# Interface mutations in a minibinder against a bacterial signal transduction protein

A phenylalanine projects from a helix at the chosen site on this bacterial signal transduction protein, among leucines, valines and charged side chains. An 88-residue minibinder covers it with helices and extends an N-terminal loop onto nearby strands. All structures and outcomes here are computed, and no affinity has been measured.

Target sequence: MLAKEIMNKIVTAATRKTNGRDLSVKLLSGMYSGLPVVDEGKVVGVVTEFDLLKAVKEGKDLQHIFAEDIMTKEPICVEEDTHVEEIIKKMTEHNIIRVPVVRKGTLIGVISRCDVLNSLIQPGFVTFYGD

Starting binder: SPPSSSFYFDEDEEEAFRPALELADALLDEVEEEGASAEDAEEAFQEAKRRLKARLPGYSDDAILLLLLIVFKERNGGNLDFFARILQ

Each round mutates the running best, initially the starting binder, and is compared with it.

## 1. S5I

S5I replaces a binder loop serine whose backbone hydrogen-bonds to target S33. Computed binding is essentially unchanged, and the mutation is not kept. The isoleucine finds no stable contact, which suggests that the original bond contributes little.

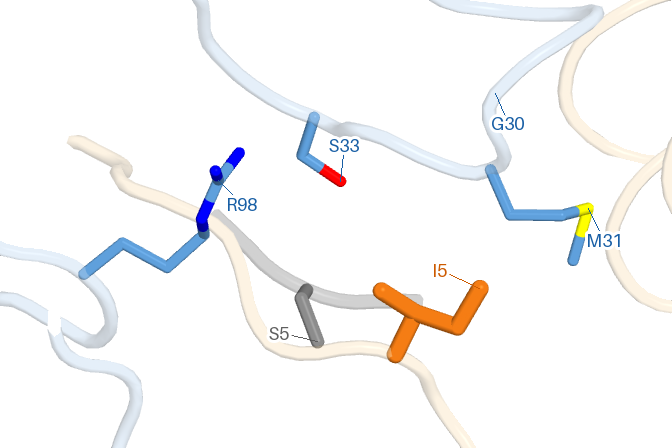
S5I near target M31, S33 and R98, with the old side chain gray, the new one orange and target residues blue. Only one of the repeated predictions is pictured each time, with dashes for its possible hydrogen bonds; some don't hold up in repeat predictions, and the text doesn't count them.

## 2. S6Y/K73F

Binder S6 only grazes target S33, T48, I97 and R98. Binder K73, in helix 3, lies against target L28 and M31, hydrogen-bonds to the Y32 backbone and forms a salt bridge with E49. With S6Y/K73F, computed binding goes down sharply, and no reliable bound arrangement emerges. Phenylalanine cannot supply the lysine's polar bonds, a plausible cause, although the tyrosine may share responsibility.

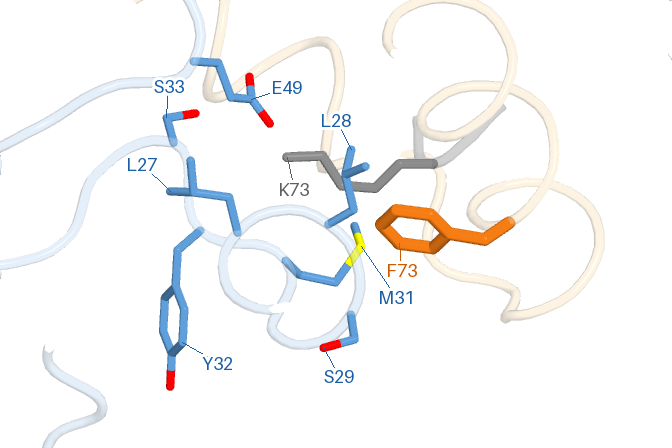
K73F laid onto the earlier design's pose, near target L28, M31, Y32 and E49.

## 3. S60D

S60D alters a binder loop serine that hydrogen-bonds to the backbone of target V56. The modelled interface deteriorates, and the binder's placement becomes uncertain. A negative carboxylate may be poorly suited to sitting beside a backbone carbonyl.

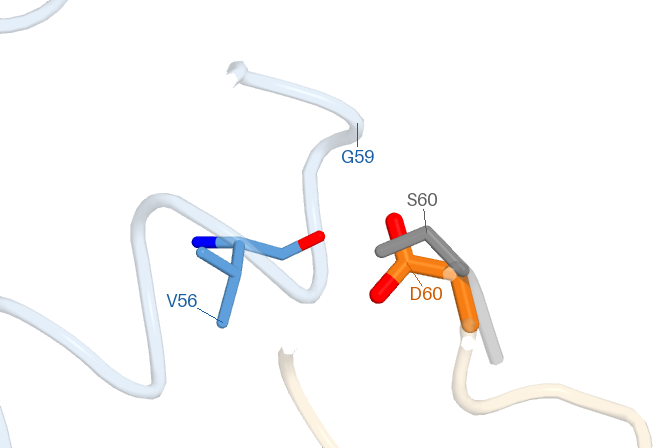
S60D beside target V56 and G59.

## 4. I70W

Binder I70, in helix 3, rests against target E49 and L53. After I70W, computed binding goes down steeply, with no dependable model of the complex. The large indole ring probably does not fit between the helices.

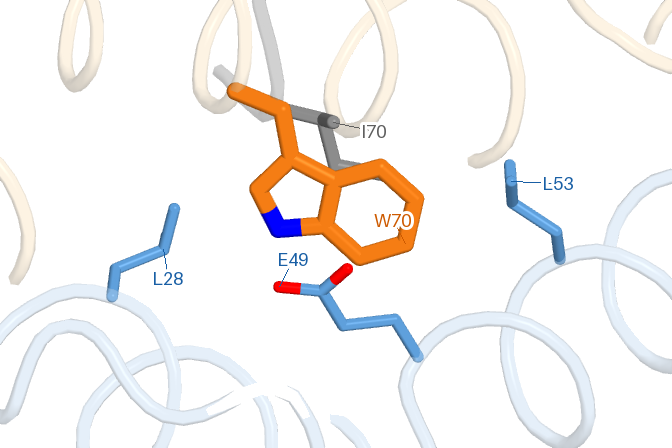
I70W with target L28, E49 and L53.

## 5. D62Q

Binder D62 touches target V56 and L62 and hydrogen-bonds to the latter's backbone, while lying near the equally negative target D61. D62Q improves the modelled interface and enters the running best. Glutamine keeps those contacts and adds a hydrogen bond to D61, so the gain likely comes from exchanging repulsion for a compatible polar pairing.

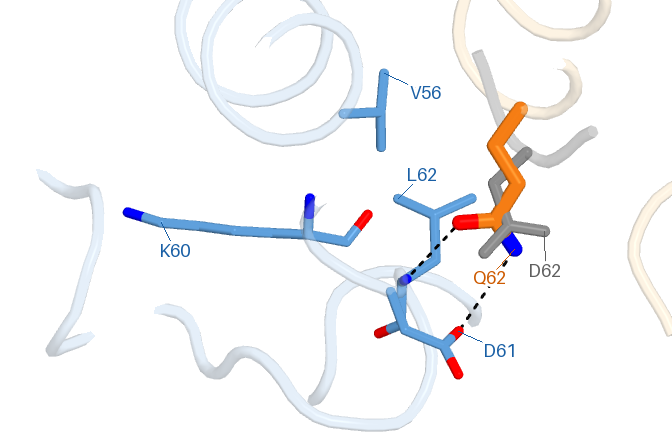
D62Q among target V56, K60, D61 and L62.

## 6. L80R

L80R changes a leucine in binder helix 4 that contacts target S29. Computed binding goes up, and the mutation is carried forward. Arginine touches target V25 as well as S29, while binder F9 loses contact with target I97. No salt bridge appears; the longer side chain may simply cover more surface while leaving its charge in water.

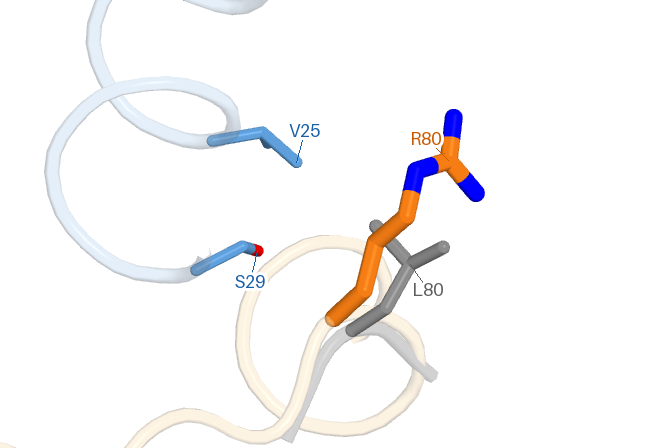
L80R beside target V25 and S29.

## 7. Q62K/I70V

Q62K/I70V replaces the binder glutamine bonded to target D61 and L62 and shortens the isoleucine against target E49 and L53. The modelled interface deteriorates severely, leaving no trustworthy pose. Lysine might seem a natural partner for D61, but it lacks the amide's bonding geometry, and valine fills less space. Either could be responsible.

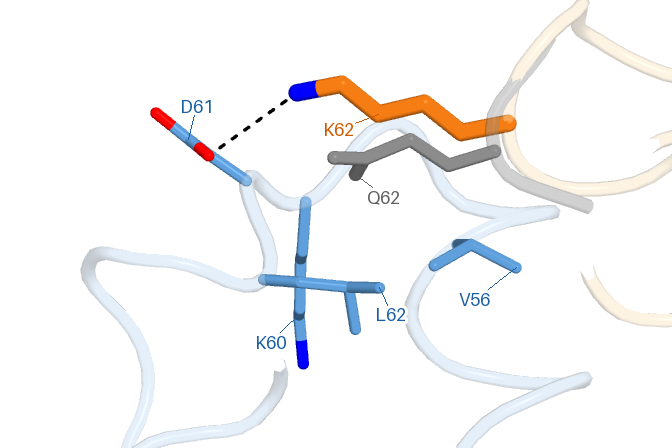
Q62K near target V56, K60, D61 and L62.

## 8. E14P

Binder E14, in helix 1, lies against target F50, the projecting phenylalanine. With E14P, computed binding goes down. Proline still touches F50, so the contacts do not explain the loss; its rigid ring may distort the helix.

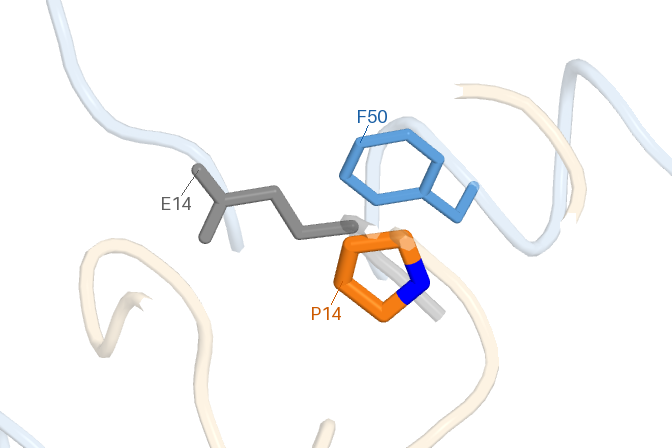
E14P beside target F50.

## 9. S6P

S6P substitutes the binder loop serine that brushes target S33, I97 and R98. Computed binding holds about level, and the running best stays as it is. Proline makes no persistent target contact, consistent with a peripheral position.

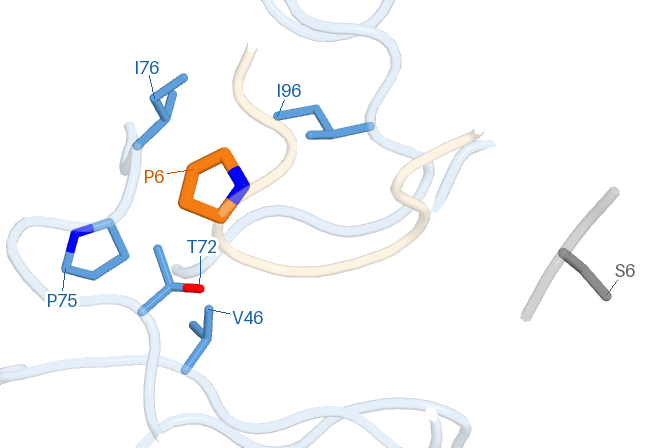
S6P with the old binder laid onto the new pose, showing target V46, I76 and I96.

## 10. F17S/L87Y

Binder F17 nestles among target F50, L53, K54 and K57, while binder L87 touches target S24. Computed binding goes down markedly with F17S/L87Y. Serine makes only a hydrogen bond to K57. Tyrosine contacts and hydrogen-bonds to both target R21 and S24, and binder E13 gains a salt bridge with K57. These polar gains probably cannot replace the aromatic packing, though neither mutation is tested alone.

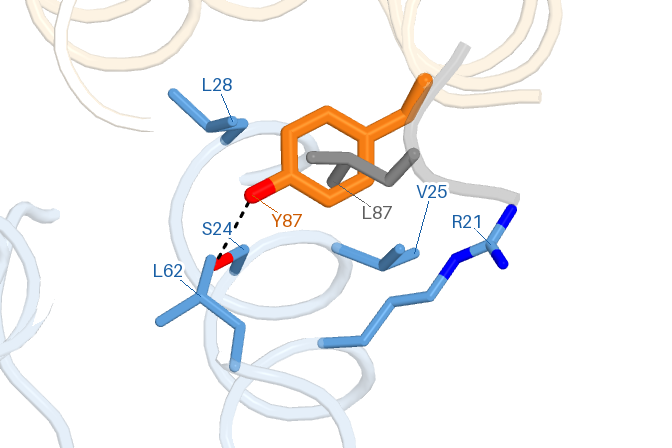
L87Y near target R21, S24, V25 and L28.

## 11. K73P

K73P replaces the binder lysine that links target L28, M31, Y32 and E49. The modelled interface deteriorates greatly, and the binder has no well-defined position. Proline removes both reach and charge and may also kink helix 3, so the loss need not reflect the salt bridge alone.

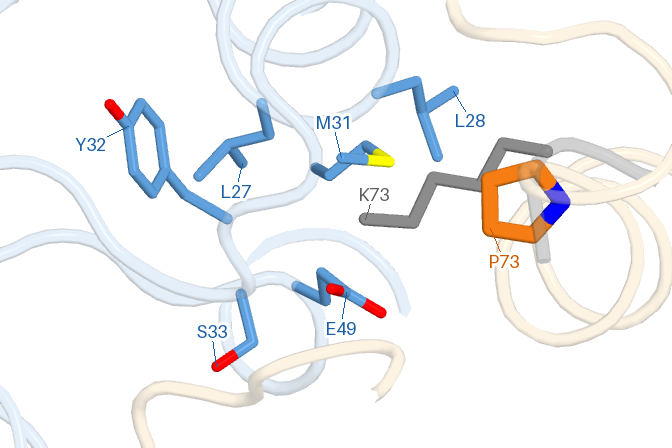
K73P with target L28, M31, Y32 and E49.

## 12. F83L

Binder F83, in helix 4, covers target L28 and S29. F83L sends computed binding far down. Leucine touches the same two residues, so the contacts alone offer no explanation. The broad, flat ring may cover this patch more fully or support the binder's own fold.

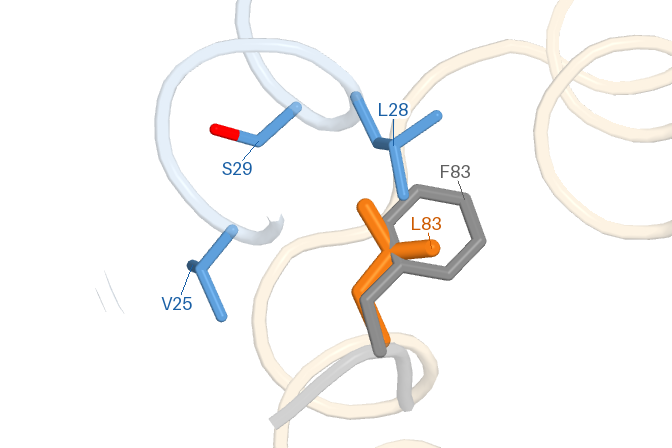
F83L against target V25, L28 and S29.

## 13. F83Q

F83Q puts a polar side chain in place of the same binder ring over target L28 and S29. The modelled interface deteriorates substantially. Glutamine touches L28 and hydrogen-bonds to its backbone but leaves S29, and a few new contacts appear elsewhere. Together with round 12, this suggests that neither a smaller hydrophobe nor a hydrogen bond substitutes for phenylalanine.

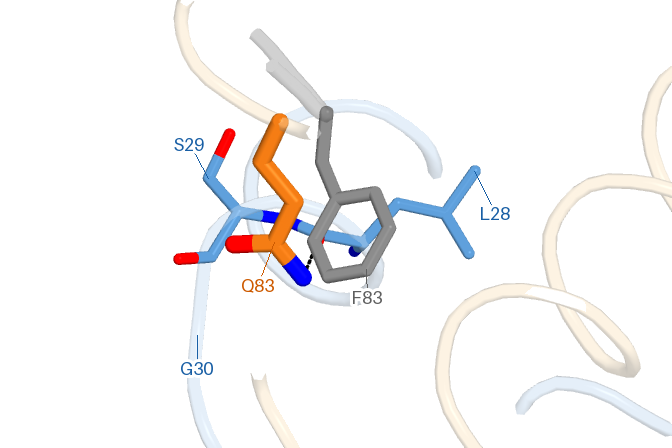
F83Q with the old binder laid onto the new pose, near target L28, S29 and G30.

## 14. A63L/A84E

Binder A63 touches target V56, while binder A84 touches target V25 and hydrogen-bonds through its backbone to R21. Computed binding goes up with A63L/A84E, and both mutations join the running best. Leucine now contacts target L53 and K57 instead of V56, and glutamate adds a salt bridge with R21 to the alanine's contacts. Meanwhile, binder Y59 parts from target K57, and binder S60 and Q62 part from V56. Fuller packing and charge pairing could each explain the gain, but their shares are unresolved.

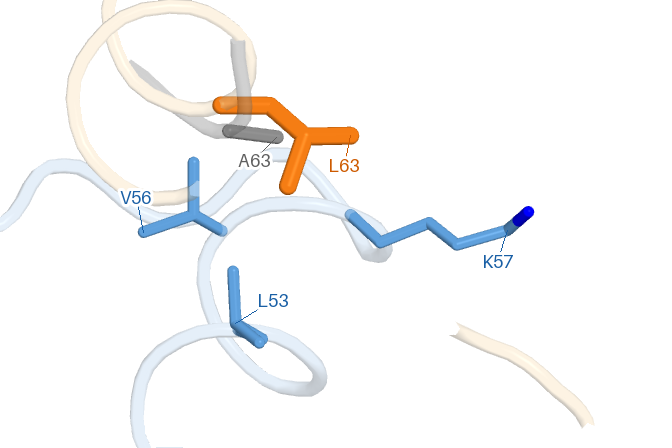
A63L with target L53, V56 and K57.

## 15. S6P/I70V

Binder S6 now skims target S33 and G34, and binder I70 still contacts target E49 and L53. S6P/I70V makes the modelled interface deteriorate. Proline lightly touches target I97, while valine keeps E49 but loses L53. Because S6P was neutral in round 9, the shortened side chain at 70 is the likelier cause.

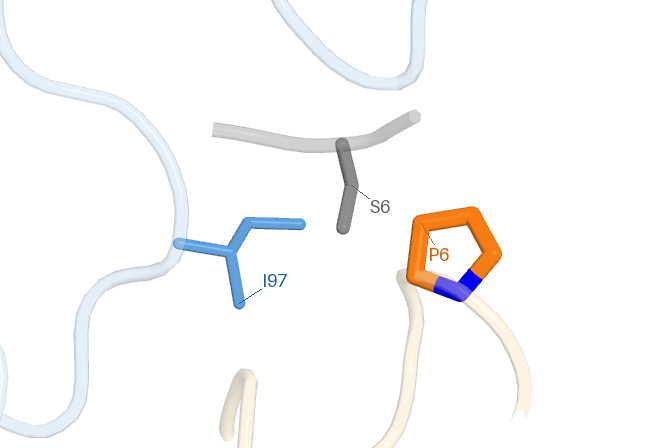
S6P with the old binder laid onto the new pose, near target I97.

## 16. K73F/R80F

K73F/R80F places aromatic rings at the binder lysine paired with target E49 and the arginine lying across target V25 and S29. Computed binding goes down by a wide margin. Binder F73 retains only target L28, and F80 only V25. Helix 4 gains contacts, but binder L63 and L66 lose some, suggesting a shifted binder. Loss of the lysine's polar bonds fits rounds 2 and 11, although R80F may contribute.

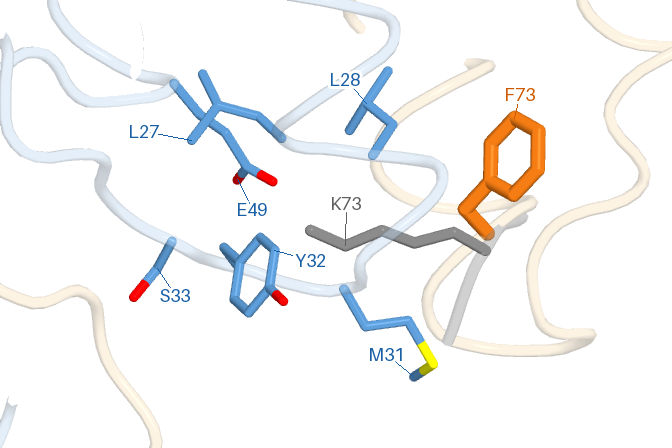
K73F near target L28, M31, Y32 and E49.

## 17. S6P

S6P is made alone on the running best, whose serine lightly contacts target S33 and G34. The modelled interface is about as good as before, and the mutation is not kept. Proline touches target T48, and binder S5 engages target S33 and I97, without evident benefit. This strengthens the case that I70V causes the decline in round 15.

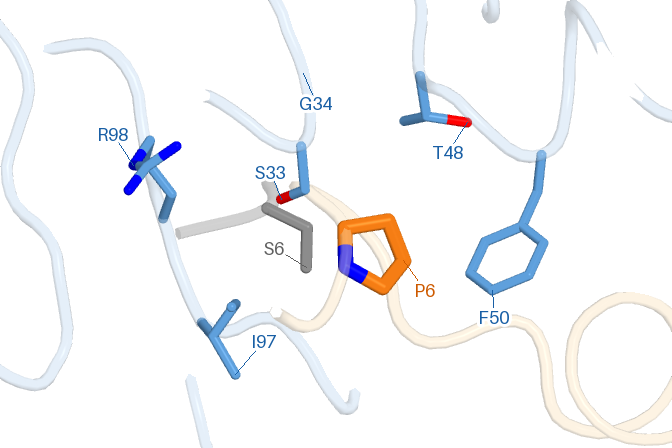
S6P near target S33, G34, T48 and I97.

## What the target wants from a binder

The best design is that of round 14, carrying D62Q/A63L/L80R/A84E. Its interface is modelled with confidence, and its computed binding is far above that of the starting binder.

Final binder: SPPSSSFYFDEDEEEAFRPALELADALLDEVEEEGASAEDAEEAFQEAKRRLKARLPGYSDQLILLLLLIVFKERNGGNRDFFERILQ

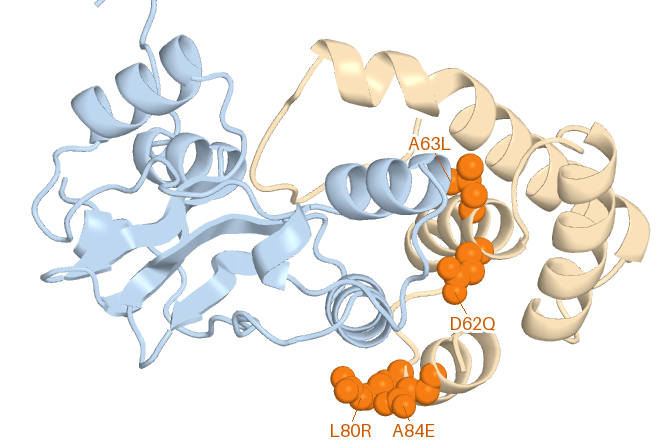
The final complex, with the target pale blue, the binder pale orange and side chains that differ from the start as orange spheres.

The predictions favor close-fitting hydrophobic side chains along the target helix bearing F50 and L53: binder F17, L63, L66 and I70, with isoleucine apparently the right size at 70. Target L28 and S29 prefer phenylalanine at binder 83 over leucine or glutamine. Binder F7 packs into the strands around target P36 and V46, and F7 and F9 form backbone hydrogen bonds with target N95, I97 and R98, though neither position is mutated here.

Among polar residues, the predictions favor lysine at binder 73 for target E49 and the Y32 backbone, glutamine at 62 beside target D61, and arginine at 80 over target V25 and S29. Glutamate at 84 complements target R21, but is supported only jointly with A63L.

The models argue against aspartate at binder 60 or 62, proline at helical positions 14 and 73, tryptophan at 70, and trading aromatic packing for isolated hydrogen bonds. S5I and S6P, at the edge of the interface, make little predicted difference.